User: The target is a LysR-family regulatory helix-turn-helix protein from Alphaproteobacteria: MKMSRQFPLNALRVFEAVARLSSFTRAGEELGLTQTAVSYQIKLLEENIGEPLFLRRPRQITLTETGERLLPKVAQGFDLLGEAVGAARGAHRAKSLSCTQRPRLRSNG

The starting design is a 64-residue minibinder: SNEGDESNAEEARIIRADIAQTARQSGDPEIQALADEALRRYKKAKDLRAALIRVTNLYLDKRQ

Folding the sequences together gives this model.
């Protein structure tokens, strides 16, 4: 239990989005966060790990060697967690087929 | 270094705006209350940064 509270799950989620989108701004848009909030989550993660994950380059987002090693593990970890929760709630997702049949989009609309 | 007074004040202004924006985007009264308390309570950039992190974490937690 205590290990999961020390685990910087939100910062890792933010890191994955920034790295995947190559943009602090686009990661913020996806997550509903400001660019500043994204930056501070990254800084928190770097402090937790003890090493920088992105290079300070104004032209483009560049992962450090540590960031490059971390990214695939984090992405796979979230995929695994998503699969585990989805399997545990498999009846609920399948139940959207049995519950109603309204594939309604909740878009920005 | 110590030329940071203007920089700290500017950072604080930016962070205050970001705390308020995150709370508005959330539409969540608990997050709004946390943001309002932080904006009332803190002035230094360091404290506001910690507050933005807490507001952001609560926001992300509730989206899960």
């Amino acid at each position: 239990m205590k290990m999961s509270r020390q685990f910087p799950l939100n910062a890792l989620r933010v890191f994955e989005a920034v790295a995947r989108l190559s943009s602090f701004t686009r990661a913020g848009e996806e997550l509903g966060l400001t660019q500043t909030a994204v930056s501070y989550q990254i800084k928190l993660l770097e402090e937790n790990i003890g090493e920088p994950l992105f290079l300070r380059r104004p032209r483009q987002i560049t992962l450090t060697e540590t960031g490059e090693r971390l990214l695939p593990k984090v992405a796979q970890g979230f995929d695994l967690l998503g699969e585990a929760v989805g399997a545990a709630r498999g009846a609920h997702r399948a139940k959207s087929l049995s519950c109603t049949q309204r594939p309604r989009l909740r878009s920005n609309g | 270094s110590n030329e940071g007074d203007e920089s700290n004040a500017e950072e604080a202004r930016i962070i205050r705006a970001d705390i308020a924006q995150t709370a508005r985007q959330s539409g969540d009264p608990e997050i709004q209350a946390l943001a309002d308390e932080a904006l009332r309570r803190y002035k230094k950039a360091k404290d506001l940064r910690a507050a933005l992190i807490r507001v952001t974490n609560l926001y992300l937690d509730k989206r899960q």

Where do they meet?

Advisor: Binder helices 1 and 3 cover the target's Gly32–Thr34 loop and the helix bearing Thr36, Ala37, Tyr40, Gln41 and Leu44, with further hydrogen bonds to target Asn10. All structures and binding outcomes here are computed, not measured. Each variant is compared with the template, the best design so far.

User: Binder Ile14 grazes target Thr36, Thr56 rests on target Leu33 and Gln41, and Leu60 on target Asn10 and Leu33. Would I14T+T56M+L60W be expected to lose grip?

Advisor: Yes, its predicted grip loosens greatly, and no reliable pose emerges. Methionine and tryptophan may crowd target Leu33, though the mutations cannot be judged separately.

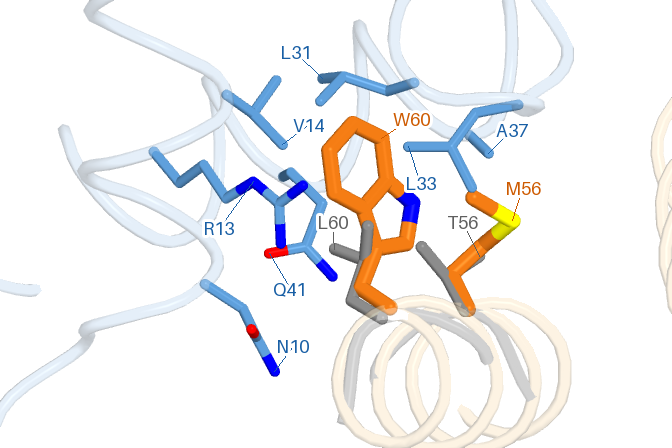
L60W and T56M overlaid on the template's pose, with old side chains gray, new ones orange, and target residues, including Asn10, Leu33 and Gln41, blue. Dashes in these pictures mark polar contacts in a single prediction; the discussion ignores those that don't recur across predictions.

User: Binder Ser7 and Ala50 make no lasting target contact. Is predicted binding impaired by S7L+A50P?

Advisor: No, it is predicted to be roughly preserved, and the template stays. Neither new residue engages the target, which probably explains the tolerance.

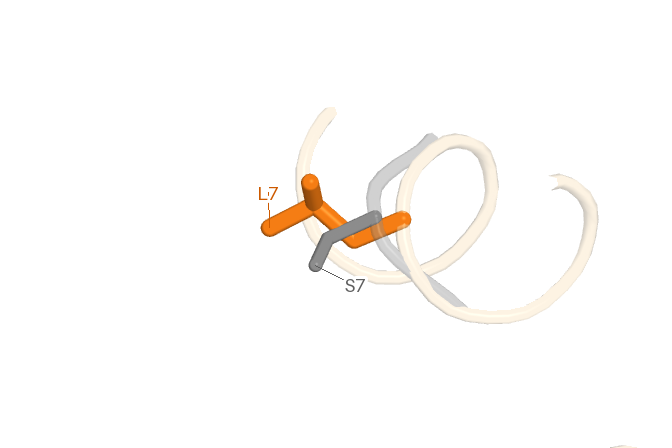
S7L, with no target residue near enough to draw.

User: Binder Leu52 lies against target Thr36, Ala37 and Tyr40, Tyr59 covers target Gly32 and Leu33, and Asp61 hydrogen-bonds to target Asn10. Is L52W+Y59R+D61N favourable?

Advisor: No, it is predicted to be very unfavourable, leaving the binder's placement uncertain. Tryptophan may overfill leucine's space, and arginine may suit the loop less than an aromatic ring does.

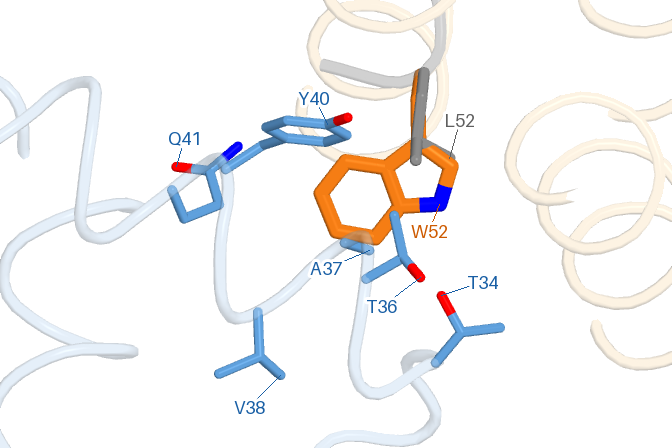
L52W overlaid on the template's pose, near target Thr36, Ala37 and Tyr40.

User: Binder Asp18 touches target Thr34 and hydrogen-bonds to target Thr36, Arg49 leans on target Tyr40, and Leu60 on target Asn10 and Leu33. Does D18E+R49E+L60W improve complementarity?

Advisor: No, predicted binding worsens sharply, with no dependable pose. A second setback involving L60W casts suspicion on its bulk, but the charge reversal at 49 or the longer acid at 18 could also matter.

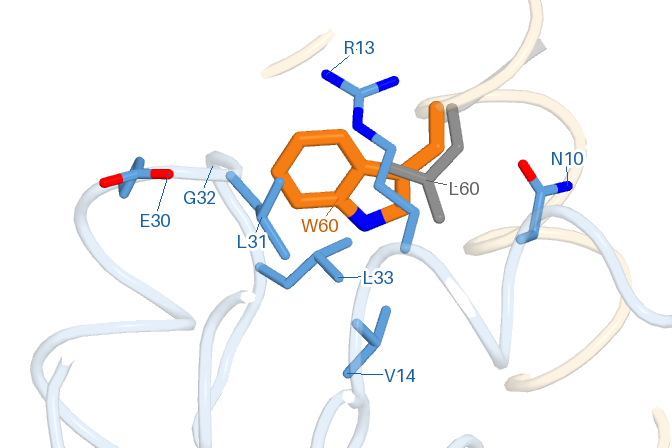
L60W overlaid on the template's pose, near target Asn10, Val14 and Leu33.

User: Binder Asp18 meets target Thr34 and Thr36, Ile53 contacts target Tyr40 and Leu44, and Arg63 hydrogen-bonds to the target's Leu31 backbone. Would D18M+I53F+R63N loosen the modelled grip?

Advisor: Yes, the modelled grip is far looser and the pose unresolved. Larger side chains at 18 and 53 may hold the helices off the target, while asparagine may fall short of arginine's bond.

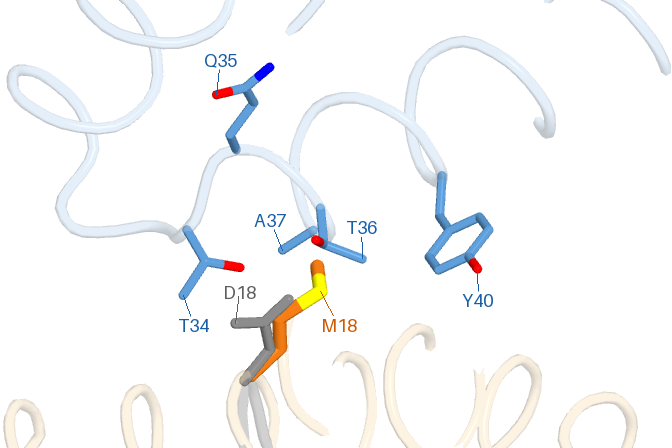
D18M overlaid on the template's pose, near target Thr34 and Thr36.

User: Binder Asp5 and Asn8 lack steady target contacts, while Asp18 meets those two threonines. Does D5G+N8D+D18A impair predicted binding?

Advisor: Not at all; predicted binding is enhanced, and this becomes the template. Ala18 rests on target Thr36 without the hydrogen bond, and binder Tyr59 gains one to the target's Gly32 backbone. Small, neutral alanine may seat better and avoid the cost of partly burying a charge, though its contribution is not isolated.

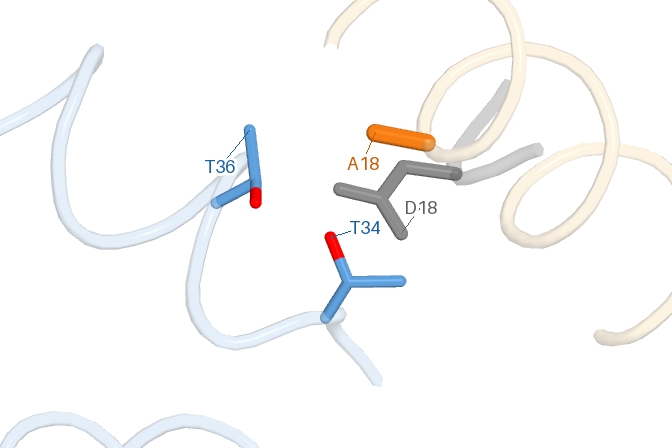
D18A beside target Thr34 and Thr36.

User: Binder Ile53 now touches target Leu44, Asp61 bonds to target Asn10, and Gln64 has no regular partner. Is I53E+D61L+Q64M a favourable change?

Advisor: No, the prediction is strongly unfavourable and gives no trustworthy placement. Plausibly, glutamate is ill suited to a nonpolar neighbour, and leucine cannot replace aspartate's hydrogen bond.

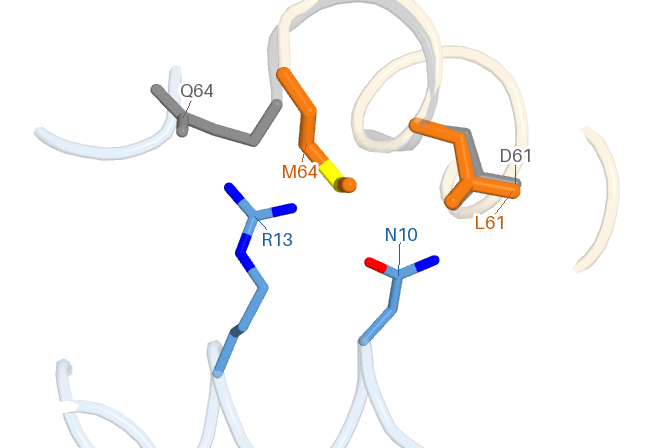
Q64M and D61L overlaid on the template's pose, near target Asn10 and Arg13.

User: Binder Ile15 contacts target Tyr40, Gln21 contacts target Thr34, and the binder's Ala33, in helix 2, is outside the interface. Does I15P+Q21E+A33R improve the fit?

Advisor: No, computed binding is much worse, with no settled pose. Proline lacks the backbone hydrogen a helix needs, so it may distort helix 1.

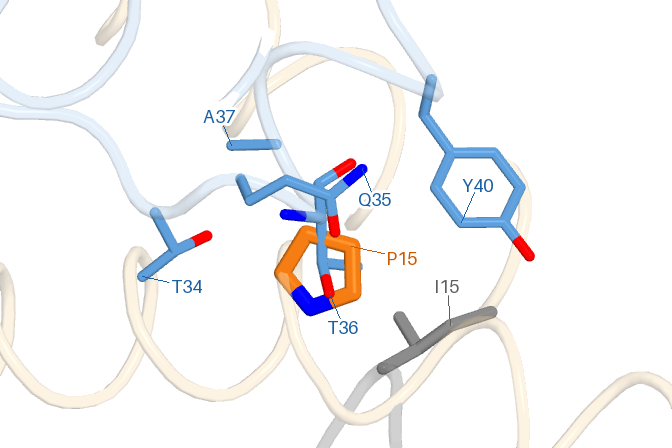
I15P overlaid on the template's pose, near target Thr36 and Tyr40.

User: Binder Glu3 and Gly4, near the N-terminus, and Arg41, in helix 2, hold no steady target contact. Would E3G+G4N+R41K be expected to lose grip?

Advisor: No, its predicted grip tightens, making it the new template. The replacements also stay off the target, so contacts do not explain the gain.

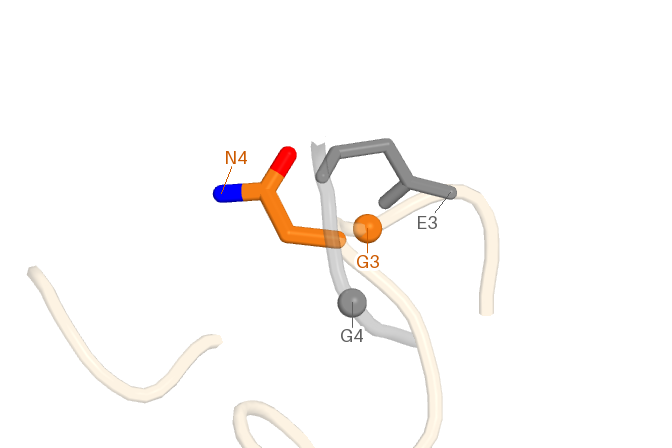
E3G and G4N, with the old binder overlaid on the new pose and no target residue close enough to show.

User: Binder Ile15 and Arg49 both lie against target Tyr40, and Gln25 brushes target Gly32 and Thr34. Is modelled binding impaired by I15K+Q25M+R49K?

Advisor: Yes, severely, according to the prediction. Both lysines touch target Tyr40, Lys15 hydrogen-bonds to it, and Met25 rests on target Gly32. However, binder Glu11 loses its bond to that tyrosine, and Ile53 its contact with target Gln41. Lys15 may displace a better partner, so a new hydrogen bond need not be a gain.

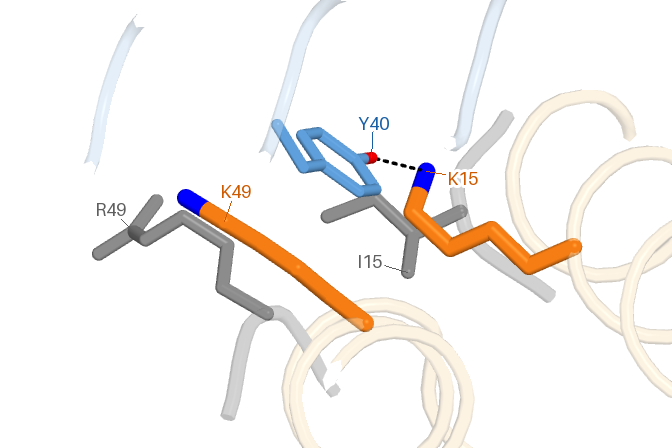
R49K and I15K beside target Tyr40.

User: Binder Arg49 touches target Tyr40, Asn57 hydrogen-bonds to target Asn10 and Gln41, and Gln64 skims target Arg13. Is R49G+N57Y+Q64H favourable?

Advisor: No, it is computed to be highly unfavourable, with no convincing pose. Tyrosine is probably too large for asparagine's bridging role, and glycine removes packing and may weaken helix 3.

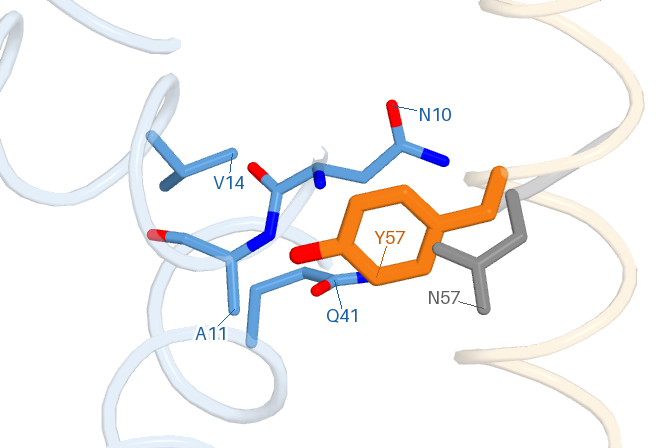
N57Y overlaid on the template's pose, near target Asn10 and Gln41.

User: Binder Lys44 and Ala50 have no consistent target partners, while Leu52 sits on target Thr36, Ala37 and Tyr40. Does K44S+A50P+L52F improve complementarity?

Advisor: No, predicted binding falls steeply, and the placement is doubtful. Since A50P is tolerated alongside S7L, the likeliest cause is phenylalanine crowding the target helix.

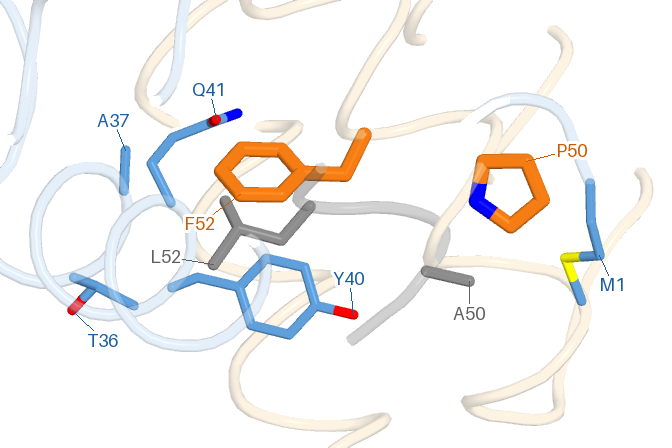
L52F and A50P with target Thr36, Ala37 and Tyr40.

User: Binder Tyr59 bonds to the target's Gly32 backbone and shares target Leu33 with Leu60, which also touches target Asn10. Would Y59G+L60H loosen the predicted grip?

Advisor: Yes, it is predicted to loosen greatly, without a clear pose. Removing the ring and making position 60 more polar probably strips the nonpolar cover from target Leu33.

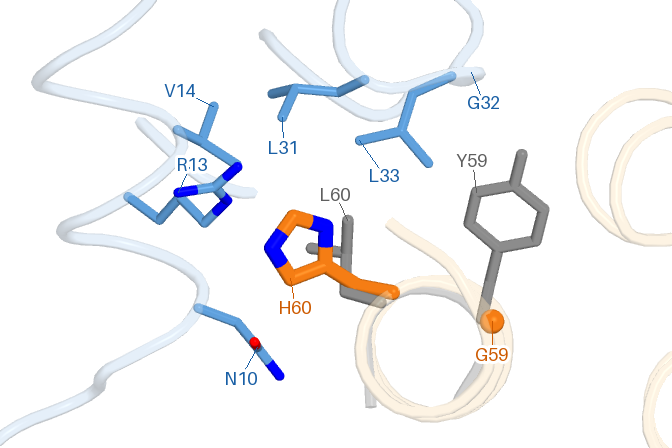
L60H and Y59G overlaid on the template's pose, near target Asn10, Gly32 and Leu33.

User: The binder's own Arg13 has no stable target contact, Ile15 meets target Tyr40, and Leu52 spans target Thr36, Ala37 and Tyr40. Is computed binding impaired by R13E+I15L+L52M?

Advisor: Yes, computed binding is heavily impaired. Leu15 keeps its contact and binder Asn57 gains a backbone hydrogen bond with target Asn10, but Met52 touches only target Ala37. Unbranched methionine may fill this space poorly, though the other mutations could contribute.

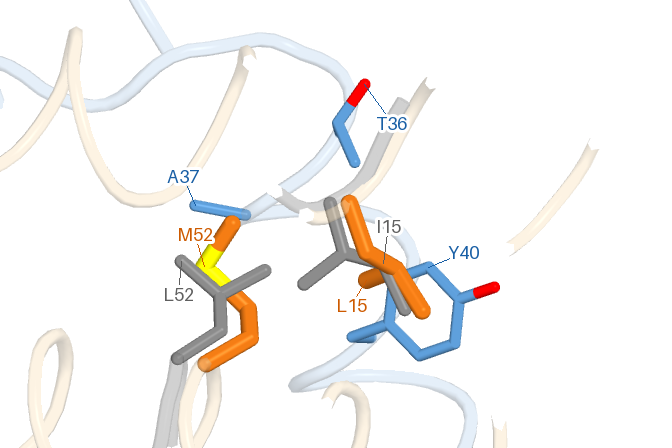
L52M and I15L with target Thr36, Ala37 and Tyr40.

User: Binder Leu52 covers that same patch, Ile53 touches target Tyr40, Gln41 and Leu44, and Arg63 grazes target Glu30, Leu31 and Gly32. Is L52I+I53V+R63H favourable?

Advisor: It is predicted to be about neutral, so the template stays. Ile52 keeps leucine's contacts, Val53 loses only target Gln41, and His63 has no steady partner. Branched aliphatic side chains seem to preserve the packing that matters.

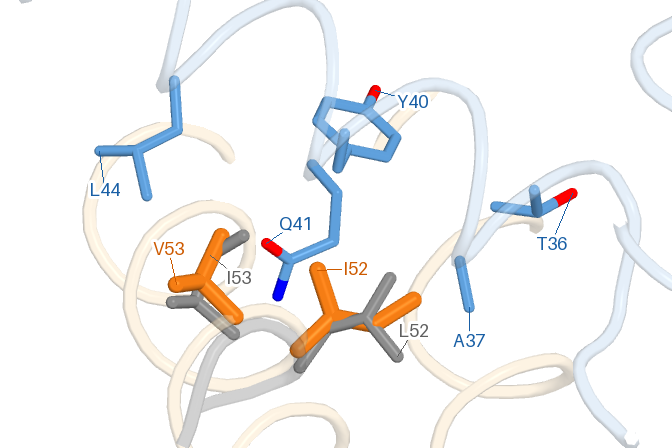
L52I and I53V with target Thr36, Ala37, Tyr40, Gln41 and Leu44.

User: Binder Ser7 and Ala50 still make no lasting target contact. Does S7L+A50P improve complementarity on the current template?

Advisor: Yes, predicted binding improves, and both mutations are kept. Neither residue engages the target, but binder Ile14 now settles against target Thr36. An indirect shift of the helices is possible. The same pair is neutral on the starting design, so its effect appears to depend on the surrounding sequence.

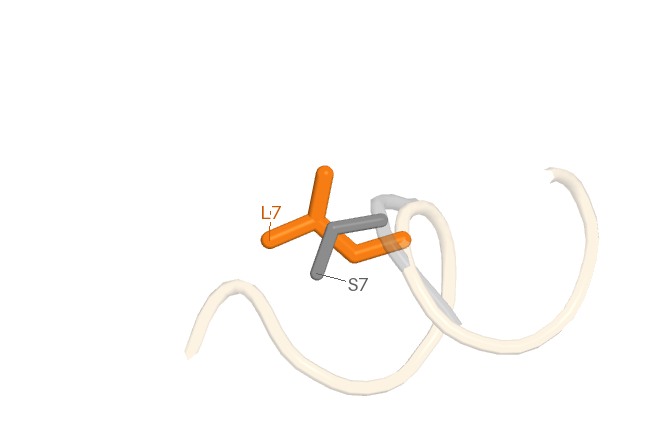
S7L, with no target residue within drawing range.

User: Which design is best overall?

Advisor: This template, combining D5G+N8D+D18A, E3G+G4N+R41K and S7L+A50P, has a confidently modelled interface and far better predicted binding than the start: SNGNGELDAEEARIIRAAIAQTARQSGDPEIQALADEALRKYKKAKDLRPALIRVTNLYLDKRQ

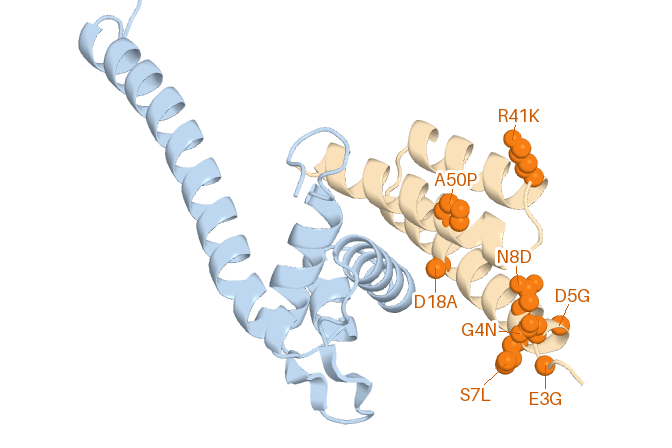
The whole final complex, with the target pale blue, the binder pale orange and side chains that differ from the start as orange spheres.

User: What does this target want from a binder?

Advisor: The predictions favour branched aliphatic residues at binder positions 52 and 53, against the target helix from Thr36 to Leu44. Binder Ile15 and Arg49 flank target Tyr40, and Glu11 hydrogen-bonds to it. Binder Thr56, Tyr59 and Leu60 cover target Leu33, with the tyrosine also bonding to the target's Gly32 backbone. Short polar side chains, binder Asn57 and Asp61, serve target Asn10, and Asn57 also reaches target Gln41. Near the target's Thr34 and Thr36, the favoured design has a small Ala18 alongside Ile14 and Gln21.

The predictions disfavour aromatic bulk at binder positions 52, 53, 57 and 60, methionine at 52, new charges at 15, 53 and 59, and proline in the middle of helix 1. Changes outside the interface can help while these contacts are kept. Because every variant combines mutations, each single-position preference remains an inference.